An antibody Fv at the acidic face of an ArnR1-like domain

A helical glutamate, its side chain and backbone both held by the antibody's heavy chain, stands out in the site considered here. The target is an ArnR1-like winged helix-turn-helix domain-containing protein from Thermoproteota, and the binder is an antibody Fv. Every structure and every judgement of binding comes from prediction, and none from measurement.

Target sequence: MDGMPSRRRSRARIVYEILSTLSREGSMPPTRLSYVARMPYDRFAPLLEQLAEKGLVEMYEENGRRRVRITREGLKALRELSAALQVLQKLGLDEY

Starting Fv: VH: QVQLQESGPGLVKPSQTLSLTCSFSGFGSPLENMSVGWIRQPSGKGLEWLAYINLYDEKSYNPSLKSRLTISKDTSKNQVSLKITSVTAADTAVYFCARIILGFFFYWGQGTLVTVSS VL: DIQMTQSTSSLSASVGDRVTITCRASQRIDNNLAWYQQKPGKAVKLLIYYASYLRSGVPSRFSGSGSGTDYTLTISSLQQEDFATYFCQQGYTNAFTFGQGTKLEIK

The prefixes H: and L: mark the binder's heavy and light chains, numbered sequentially rather than by an antibody convention; target residues have no prefix. The glutamate, E53, initially meets H:S29, H:R99, H:I101 and H:Y107. Nearby, CDR-L2 lies against the helical surface around Y41, CDR-H2 covers E58, R69 and T71, and CDR-L3 reaches E61 and R66. Each variant is built on, and compared with, the best design so far, called the baseline.

Carrying H:Y56T/H:E58D/H:L102F/L:Y92N, the modelled complex appears less stable than the starting baseline. The mutations replace tyrosines resting on R69 and R66, shorten the acid paired with R69, and enlarge a leucine seated among L48, E49, A52 and M59. No reliable pose emerges, and the loss cannot be assigned to any one change.

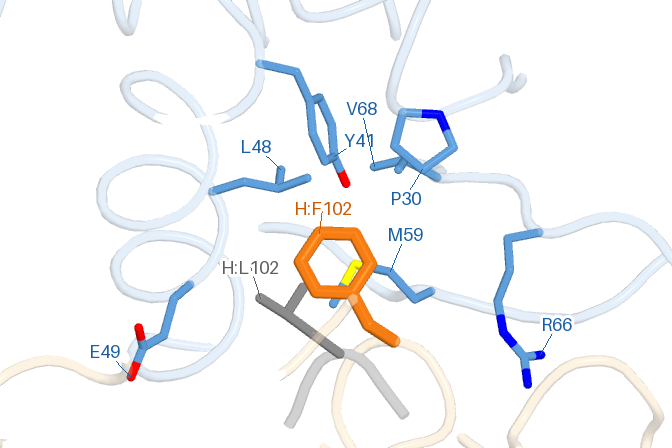
H:L102F near L48, E49 and M59, with the old side chain gray, the new one orange and target residues blue. Here and below, any dashes link polar atoms that lie close in one sampled model; the text follows the consensus of the predictions, so the two can differ.

In this model, L:Y50W appears to leave the Fv better at binding the target. The tyrosine in CDR-L2 touches only Y41, whereas tryptophan also reaches A45, L48 and M59. Its larger ring probably covers more of this nonpolar patch between helix and strand. The variant becomes the baseline.

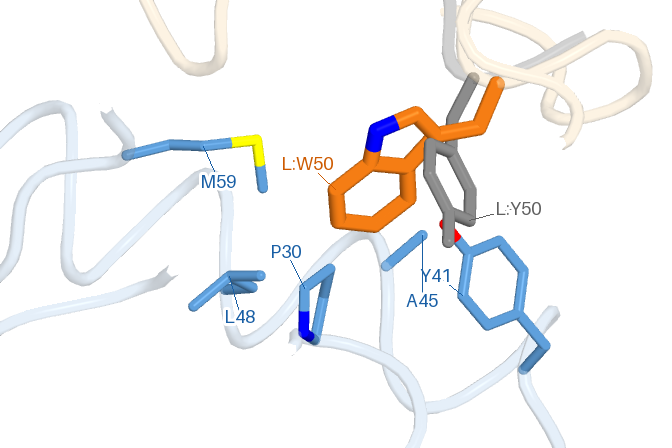
L:Y50W with Y41, A45, L48 and M59.

The sequence containing H:L55S is predicted to bind far more tightly. Leucine in CDR-H2 lies against E58 and T71; serine instead hydrogen-bonds to E58 through both side chain and backbone, and its backbone also bonds to R72. A small hydroxyl group plausibly suits a carboxylate better than a hydrocarbon does. Among other shifts, H:N33 gains a bond to E73, and H:S29 moves from the backbone of E53 to that of K54. The mutation is kept.

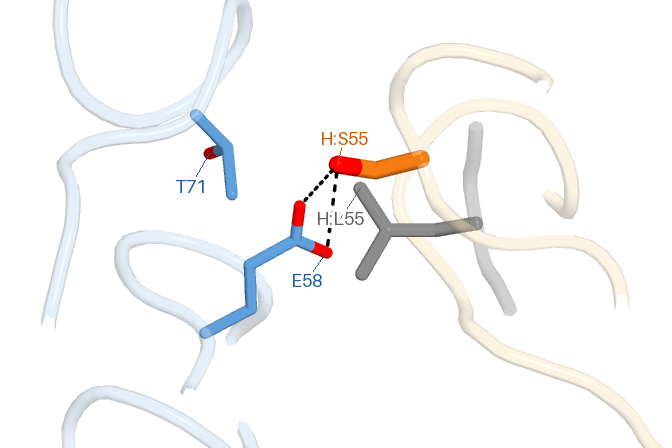
H:L55S beside E58 and T71.

With the reversion L:W50Y, the predicted complex is less stable than the baseline. Tyrosine contacts Y41 and R66 but gives up A45, L48 and M59, while R66 trades its bonds to the CDR-L3 backbone for one to L:N32. This again suggests that covering the nonpolar patch matters, and tryptophan stays.

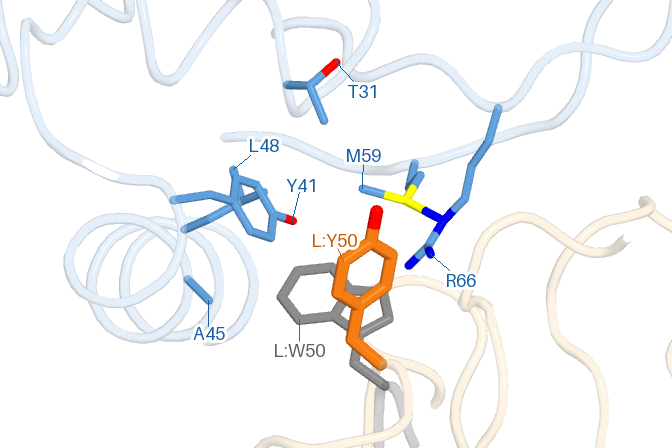
L:W50Y with Y41, A45, L48, M59 and R66.

H:I101E appears, in the model, to make the Fv much worse at binding. The CDR-H3 isoleucine rests on A52 and E53, so its replacement would bring one carboxylate up against another. Repulsion and lost packing are likely causes, although the variant cannot be placed with confidence.

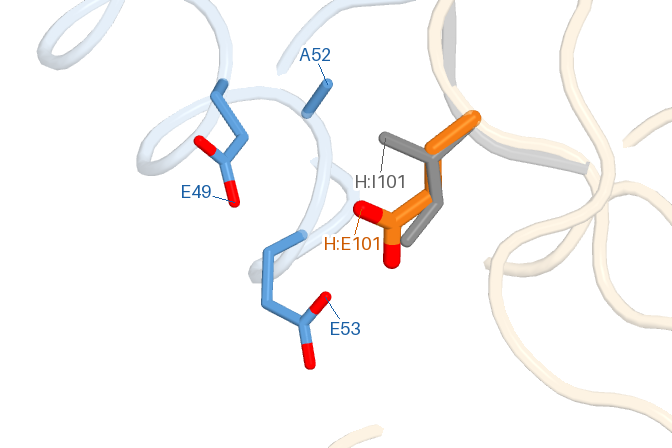
H:I101E laid onto the earlier design's pose, near E49, A52 and E53.

The variant containing H:E58D/H:R99F/L:G91Q/L:T93F is expected to bind far more loosely. In the baseline, H:E58 pairs with R69, H:R99 bonds to the E53 backbone, and the backbone of L:G91 bonds to R66, while L:T93 is peripheral. Phenylalanine cannot reproduce the arginine's hydrogen bond, but without a dependable structure this is only one candidate explanation.

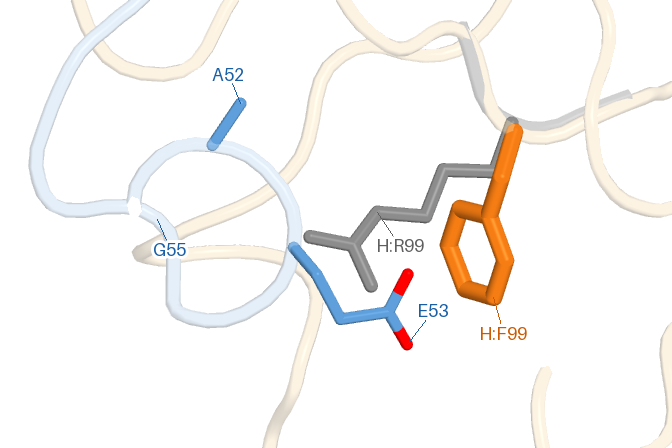
H:R99F superimposed on the earlier pose, with A52, E53 and G55.

Carrying H:N54R/H:R99N/L:Y53R/L:Y92F, the computed complex appears much less stable. H:N54 only grazes the target, but the other mutations remove the arginine at E53, a ring against A45, and the hydroxyl that bonds to the G64 backbone. The new arrangement is uncertain, and these effects cannot be separated.

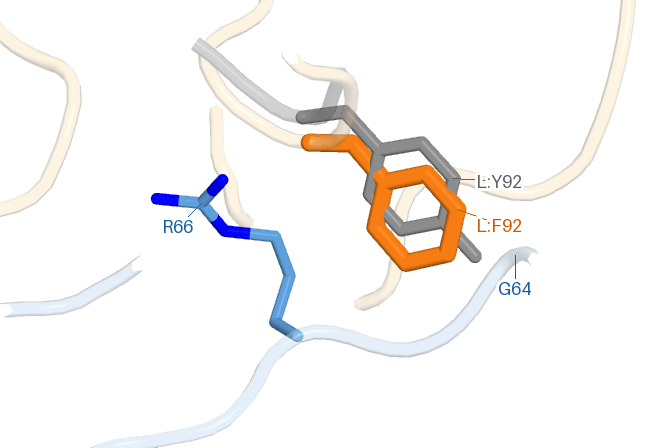
L:Y92F beside G64 and R66.

In the model, H:Y56T/H:E58V/L:Y49W/L:G91A leaves a far poorer binder. The variant lacks the ring lying across R69, T71 and R72, the acid paired with R69, and the framework tyrosine bonded to E49; it also adds a methyl group near R66. Any of these could contribute, and no trustworthy pose distinguishes them.

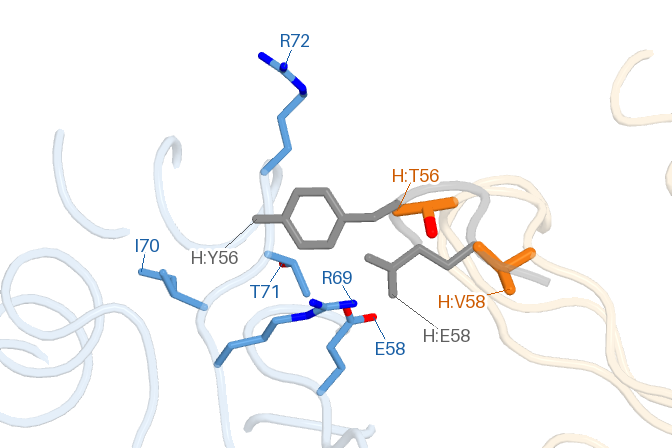
H:Y56T/H:E58V with target residues E58, R69, I70, T71 and R72.

The sequence containing L:Y92T is predicted to bind more loosely. This CDR-L3 tyrosine lies along R66, bonds to it through the main chain, and reaches the G64 backbone. Threonine only brushes E61 and R66, and bonds from H:N33 to E73 and from L:N94 to the E61 backbone also disappear. The shorter side chain seems unable to support the long arginine.

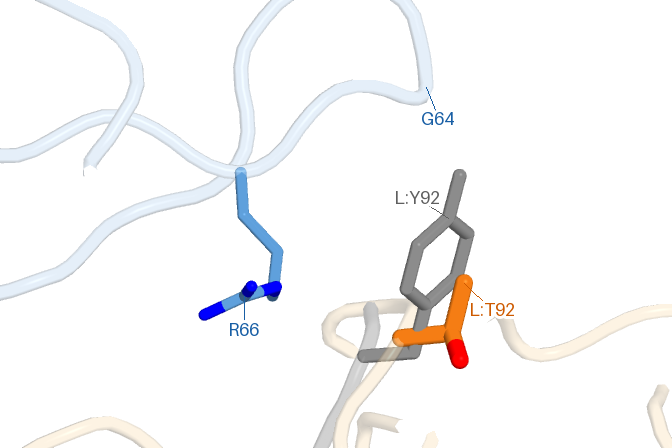
L:Y92T with G64 and R66.

With H:Y56E/H:E58K/H:R99E/L:Y92T, the modelled complex appears far less stable than the baseline. Its pose is unresolved, but the earlier geometry would put lysine opposite R69 and glutamate against E53, setting like charges together at both places. The tyrosines on R69 and R66 are lost as well, so the penalty may have several sources.

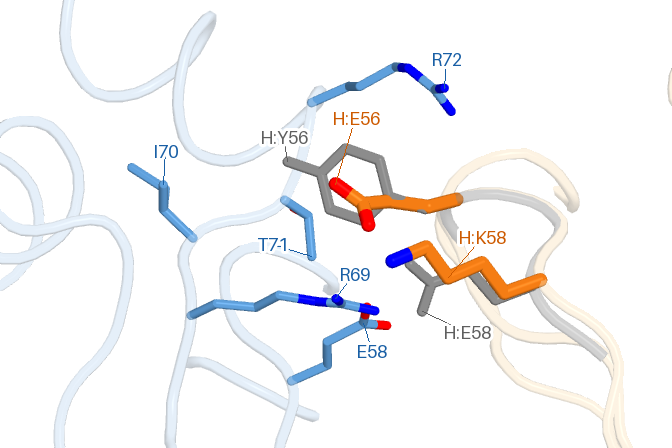
H:Y56E/H:E58K laid onto the earlier pose, near target residues E58, R69, T71 and R72.

In this model, H:G103K appears to leave the Fv much worse at binding. The CDR-H3 glycine hardly meets the target, and lysine adds contact with M59. However, R66 loses its packing with L:Y92 and its bonds to the backbones of L:G91 and L:Y92, bonding to L:N32 instead. The added positive charge may push this arginine away from CDR-L3.

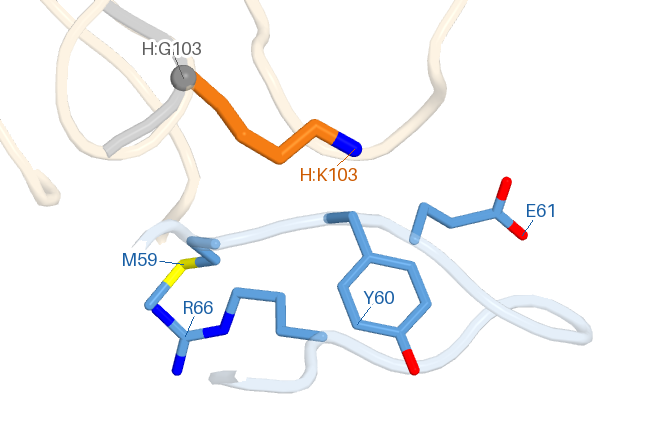
H:G103K with M59, Y60, E61 and R66.

The sequence containing H:S29V/H:Y56F/H:G103M/L:Y53N is predicted to bind more tightly. H:M103 stretches along M59, Y60 and E61, suggesting that the space where lysine fares badly accepts a long, uncharged side chain. H:V29 exchanges a hydrogen bond for packing on K54, H:F56 lies against E58, R69 and T71 without the former bond to I70, and L:N53 makes only faint contact. L:N94 gains a bond to E61, while bonds to G64, R66 and R72 lapse elsewhere. Added nonpolar contact may outweigh these losses, though no mutation is isolated. All four pass into the baseline.

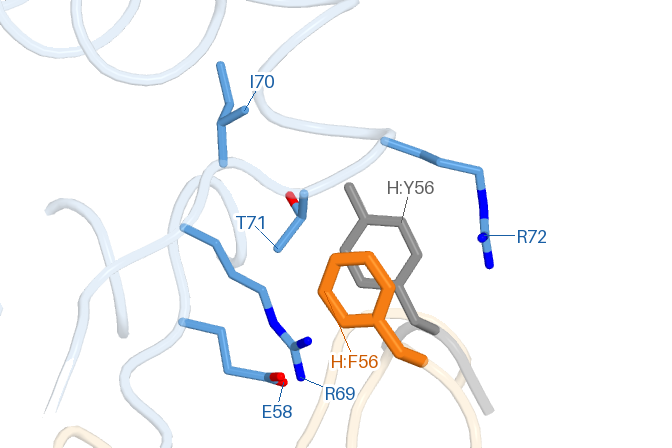
H:Y56F with E58, R69, I70, T71 and R72.

Carrying H:R99I, the predicted complex appears far less stable. The arginine at the base of CDR-H3 lies against E53 and bonds to the backbones of A52 and E53. Isoleucine offers neither side-chain donors nor positive charge, and yields no convincing pose. Because the mutation stands alone, it suggests that losing this arginine also hurts the earlier combinations that replace it.

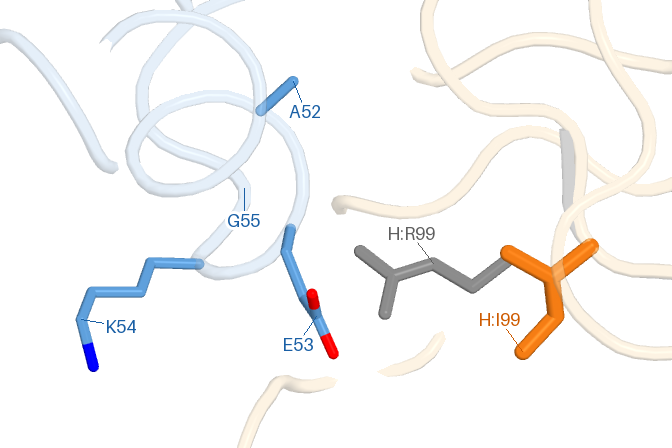
H:R99I superimposed on the earlier pose, with A52, E53, K54 and G55.

In the model, H:E32S/H:S35E/L:W50Y/L:F96L makes the Fv a much weaker binder. H:E35 presses a negative charge against E58, and L:Y50 retains only Y41 of the tryptophan's patch; the other two positions make no lasting contact before or after. L:Y49 also loses its bond to E49. Repulsion probably compounds the cost of the smaller ring.

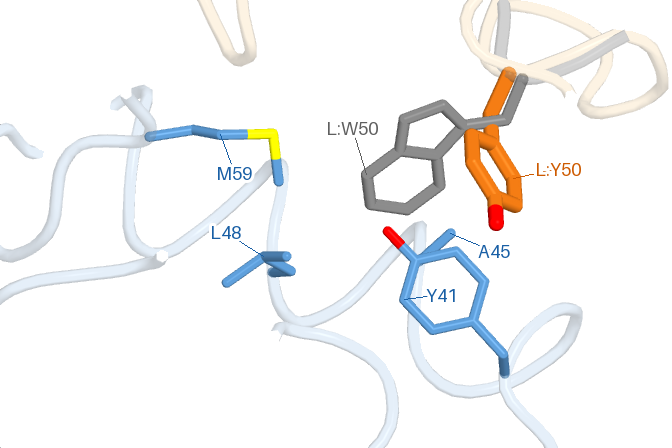
L:W50Y with Y41, A45, L48 and M59.

The variant containing H:S55G/H:F56W/L:W50F/L:Y92F is expected to bind more loosely. Glycine bonds to E58 and R72 through its backbone but lacks the serine hydroxyl, and L:F50 reaches only M59. H:W56 gains a bond to the I70 backbone, while L:F92 stays on R66 and adds a main-chain bond to it. These gains apparently fail to offset the losses.

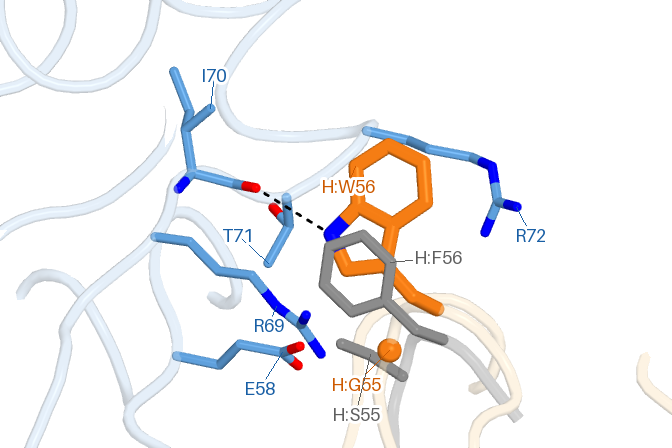
H:S55G/H:F56W with E58, R69, I70, T71 and R72.

With H:F106Y, the modelled complex appears about as stable as the baseline. The CDR-H3 ring still rests on E49, and its new hydroxyl bonds to that glutamate. The bond may merely repay the cost of taking both groups out of water. Phenylalanine is retained.

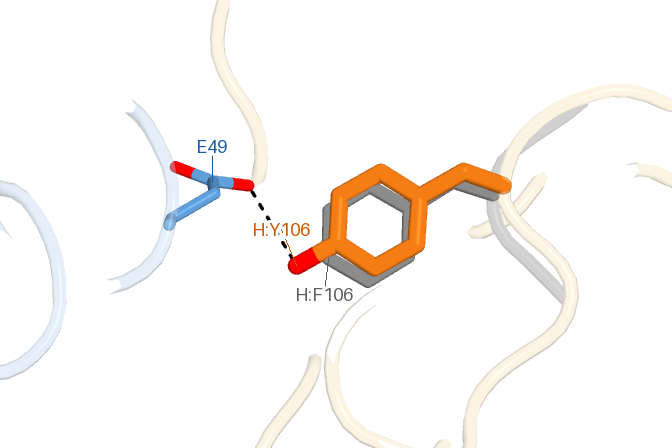
H:F106Y beside E49.

In this model, H:S55L/L:N32Y/L:W50Y/L:N94S appears to weaken binding. The two reversions surrender the side-chain bond to E58 and the tryptophan's reach to A45, L48 and M59. L:Y32 lies against R66 as asparagine does, and L:S94 still bonds to E61, though no longer to its backbone. The reversions could account for the decline, leaving the effect of the other mutations unknown.

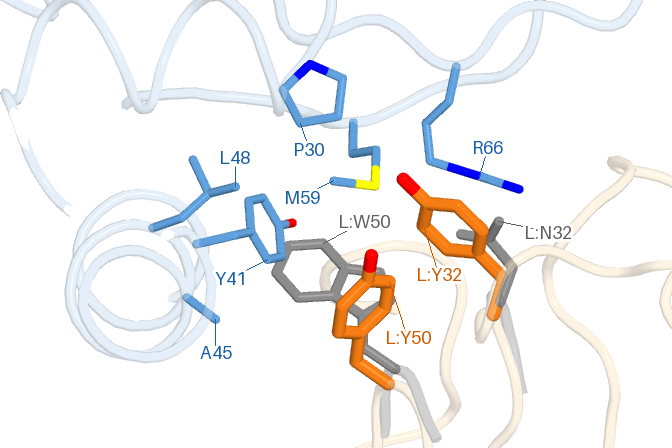
L:N32Y/L:W50Y with Y41, A45, L48, M59 and R66.

The sequence containing H:S55L/H:K59T/L:W50Y/L:N94D is predicted to bind less tightly. The same reversions again cost hydrogen bonding to E58 and nonpolar coverage, while H:T59, like the lysine, has no steady contact. L:D94 forms a salt bridge with R66 but sits close to E61, so its charge probably brings both attraction and repulsion. Bonds from H:R99 to A52 and from L:Y49 to E49 are also lost, and the baseline stands.

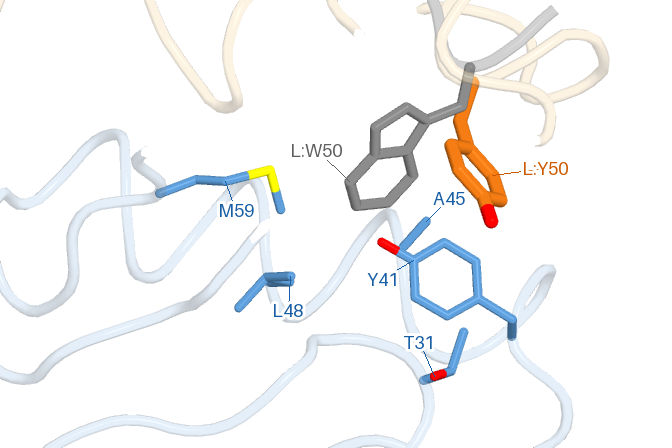
L:W50Y with T31, Y41, A45, L48 and M59.

The best design overall carries H:S29V/H:L55S/H:Y56F/H:G103M/L:Y50W/L:Y53N. Its interface is modelled with confidence, and it is predicted to bind far better than the starting Fv.

Final Fv: VH: QVQLQESGPGLVKPSQTLSLTCSFSGFGVPLENMSVGWIRQPSGKGLEWLAYINSFDEKSYNPSLKSRLTISKDTSKNQVSLKITSVTAADTAVYFCARIILMFFFYWGQGTLVTVSS VL: DIQMTQSTSSLSASVGDRVTITCRASQRIDNNLAWYQQKPGKAVKLLIYWASNLRSGVPSRFSGSGSGTDYTLTISSLQQEDFATYFCQQGYTNAFTFGQGTKLEIK

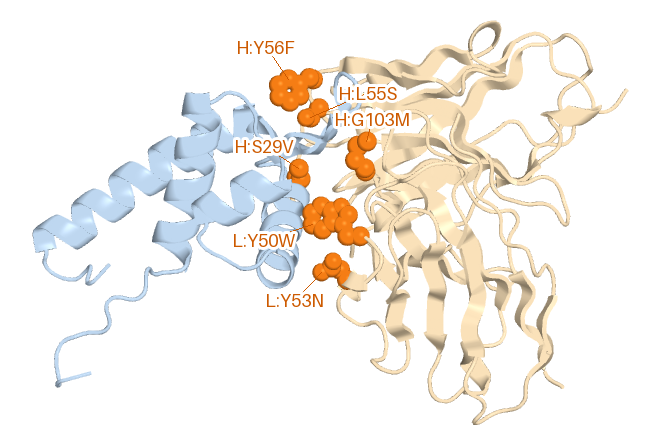
The whole final complex, with the target pale blue, the binder pale orange and side chains that differ from the start as orange spheres.

Against this target, the predictions favor hydrogen-bond donors at the glutamates and broad nonpolar contact around M59. The clearest evidence, from single mutations, supports H:R99 against E53 and the neighboring backbone, hydrophobic H:I101 beside it, small polar H:S55 at E58, and the large ring of L:W50 across Y41, A45, L48 and M59. At R66, aromatic L:Y92 is preferred to threonine. Support is less direct for uncharged H:M103 along the strand, an aromatic H:F56 and acidic H:E58 at R69, H:L102 near L48, and the donors L:Y49 and L:N94 at E49 and E61, since these choices are tested only in combinations.

The predictions disfavor new acids next to E53 or E58, lysine at H:103, smaller rings at L:50, and replacement of H:R99. An extra hydrogen bond does not by itself promise tighter predicted binding; the favored side chains match the local charge and cover the nonpolar surface within their reach.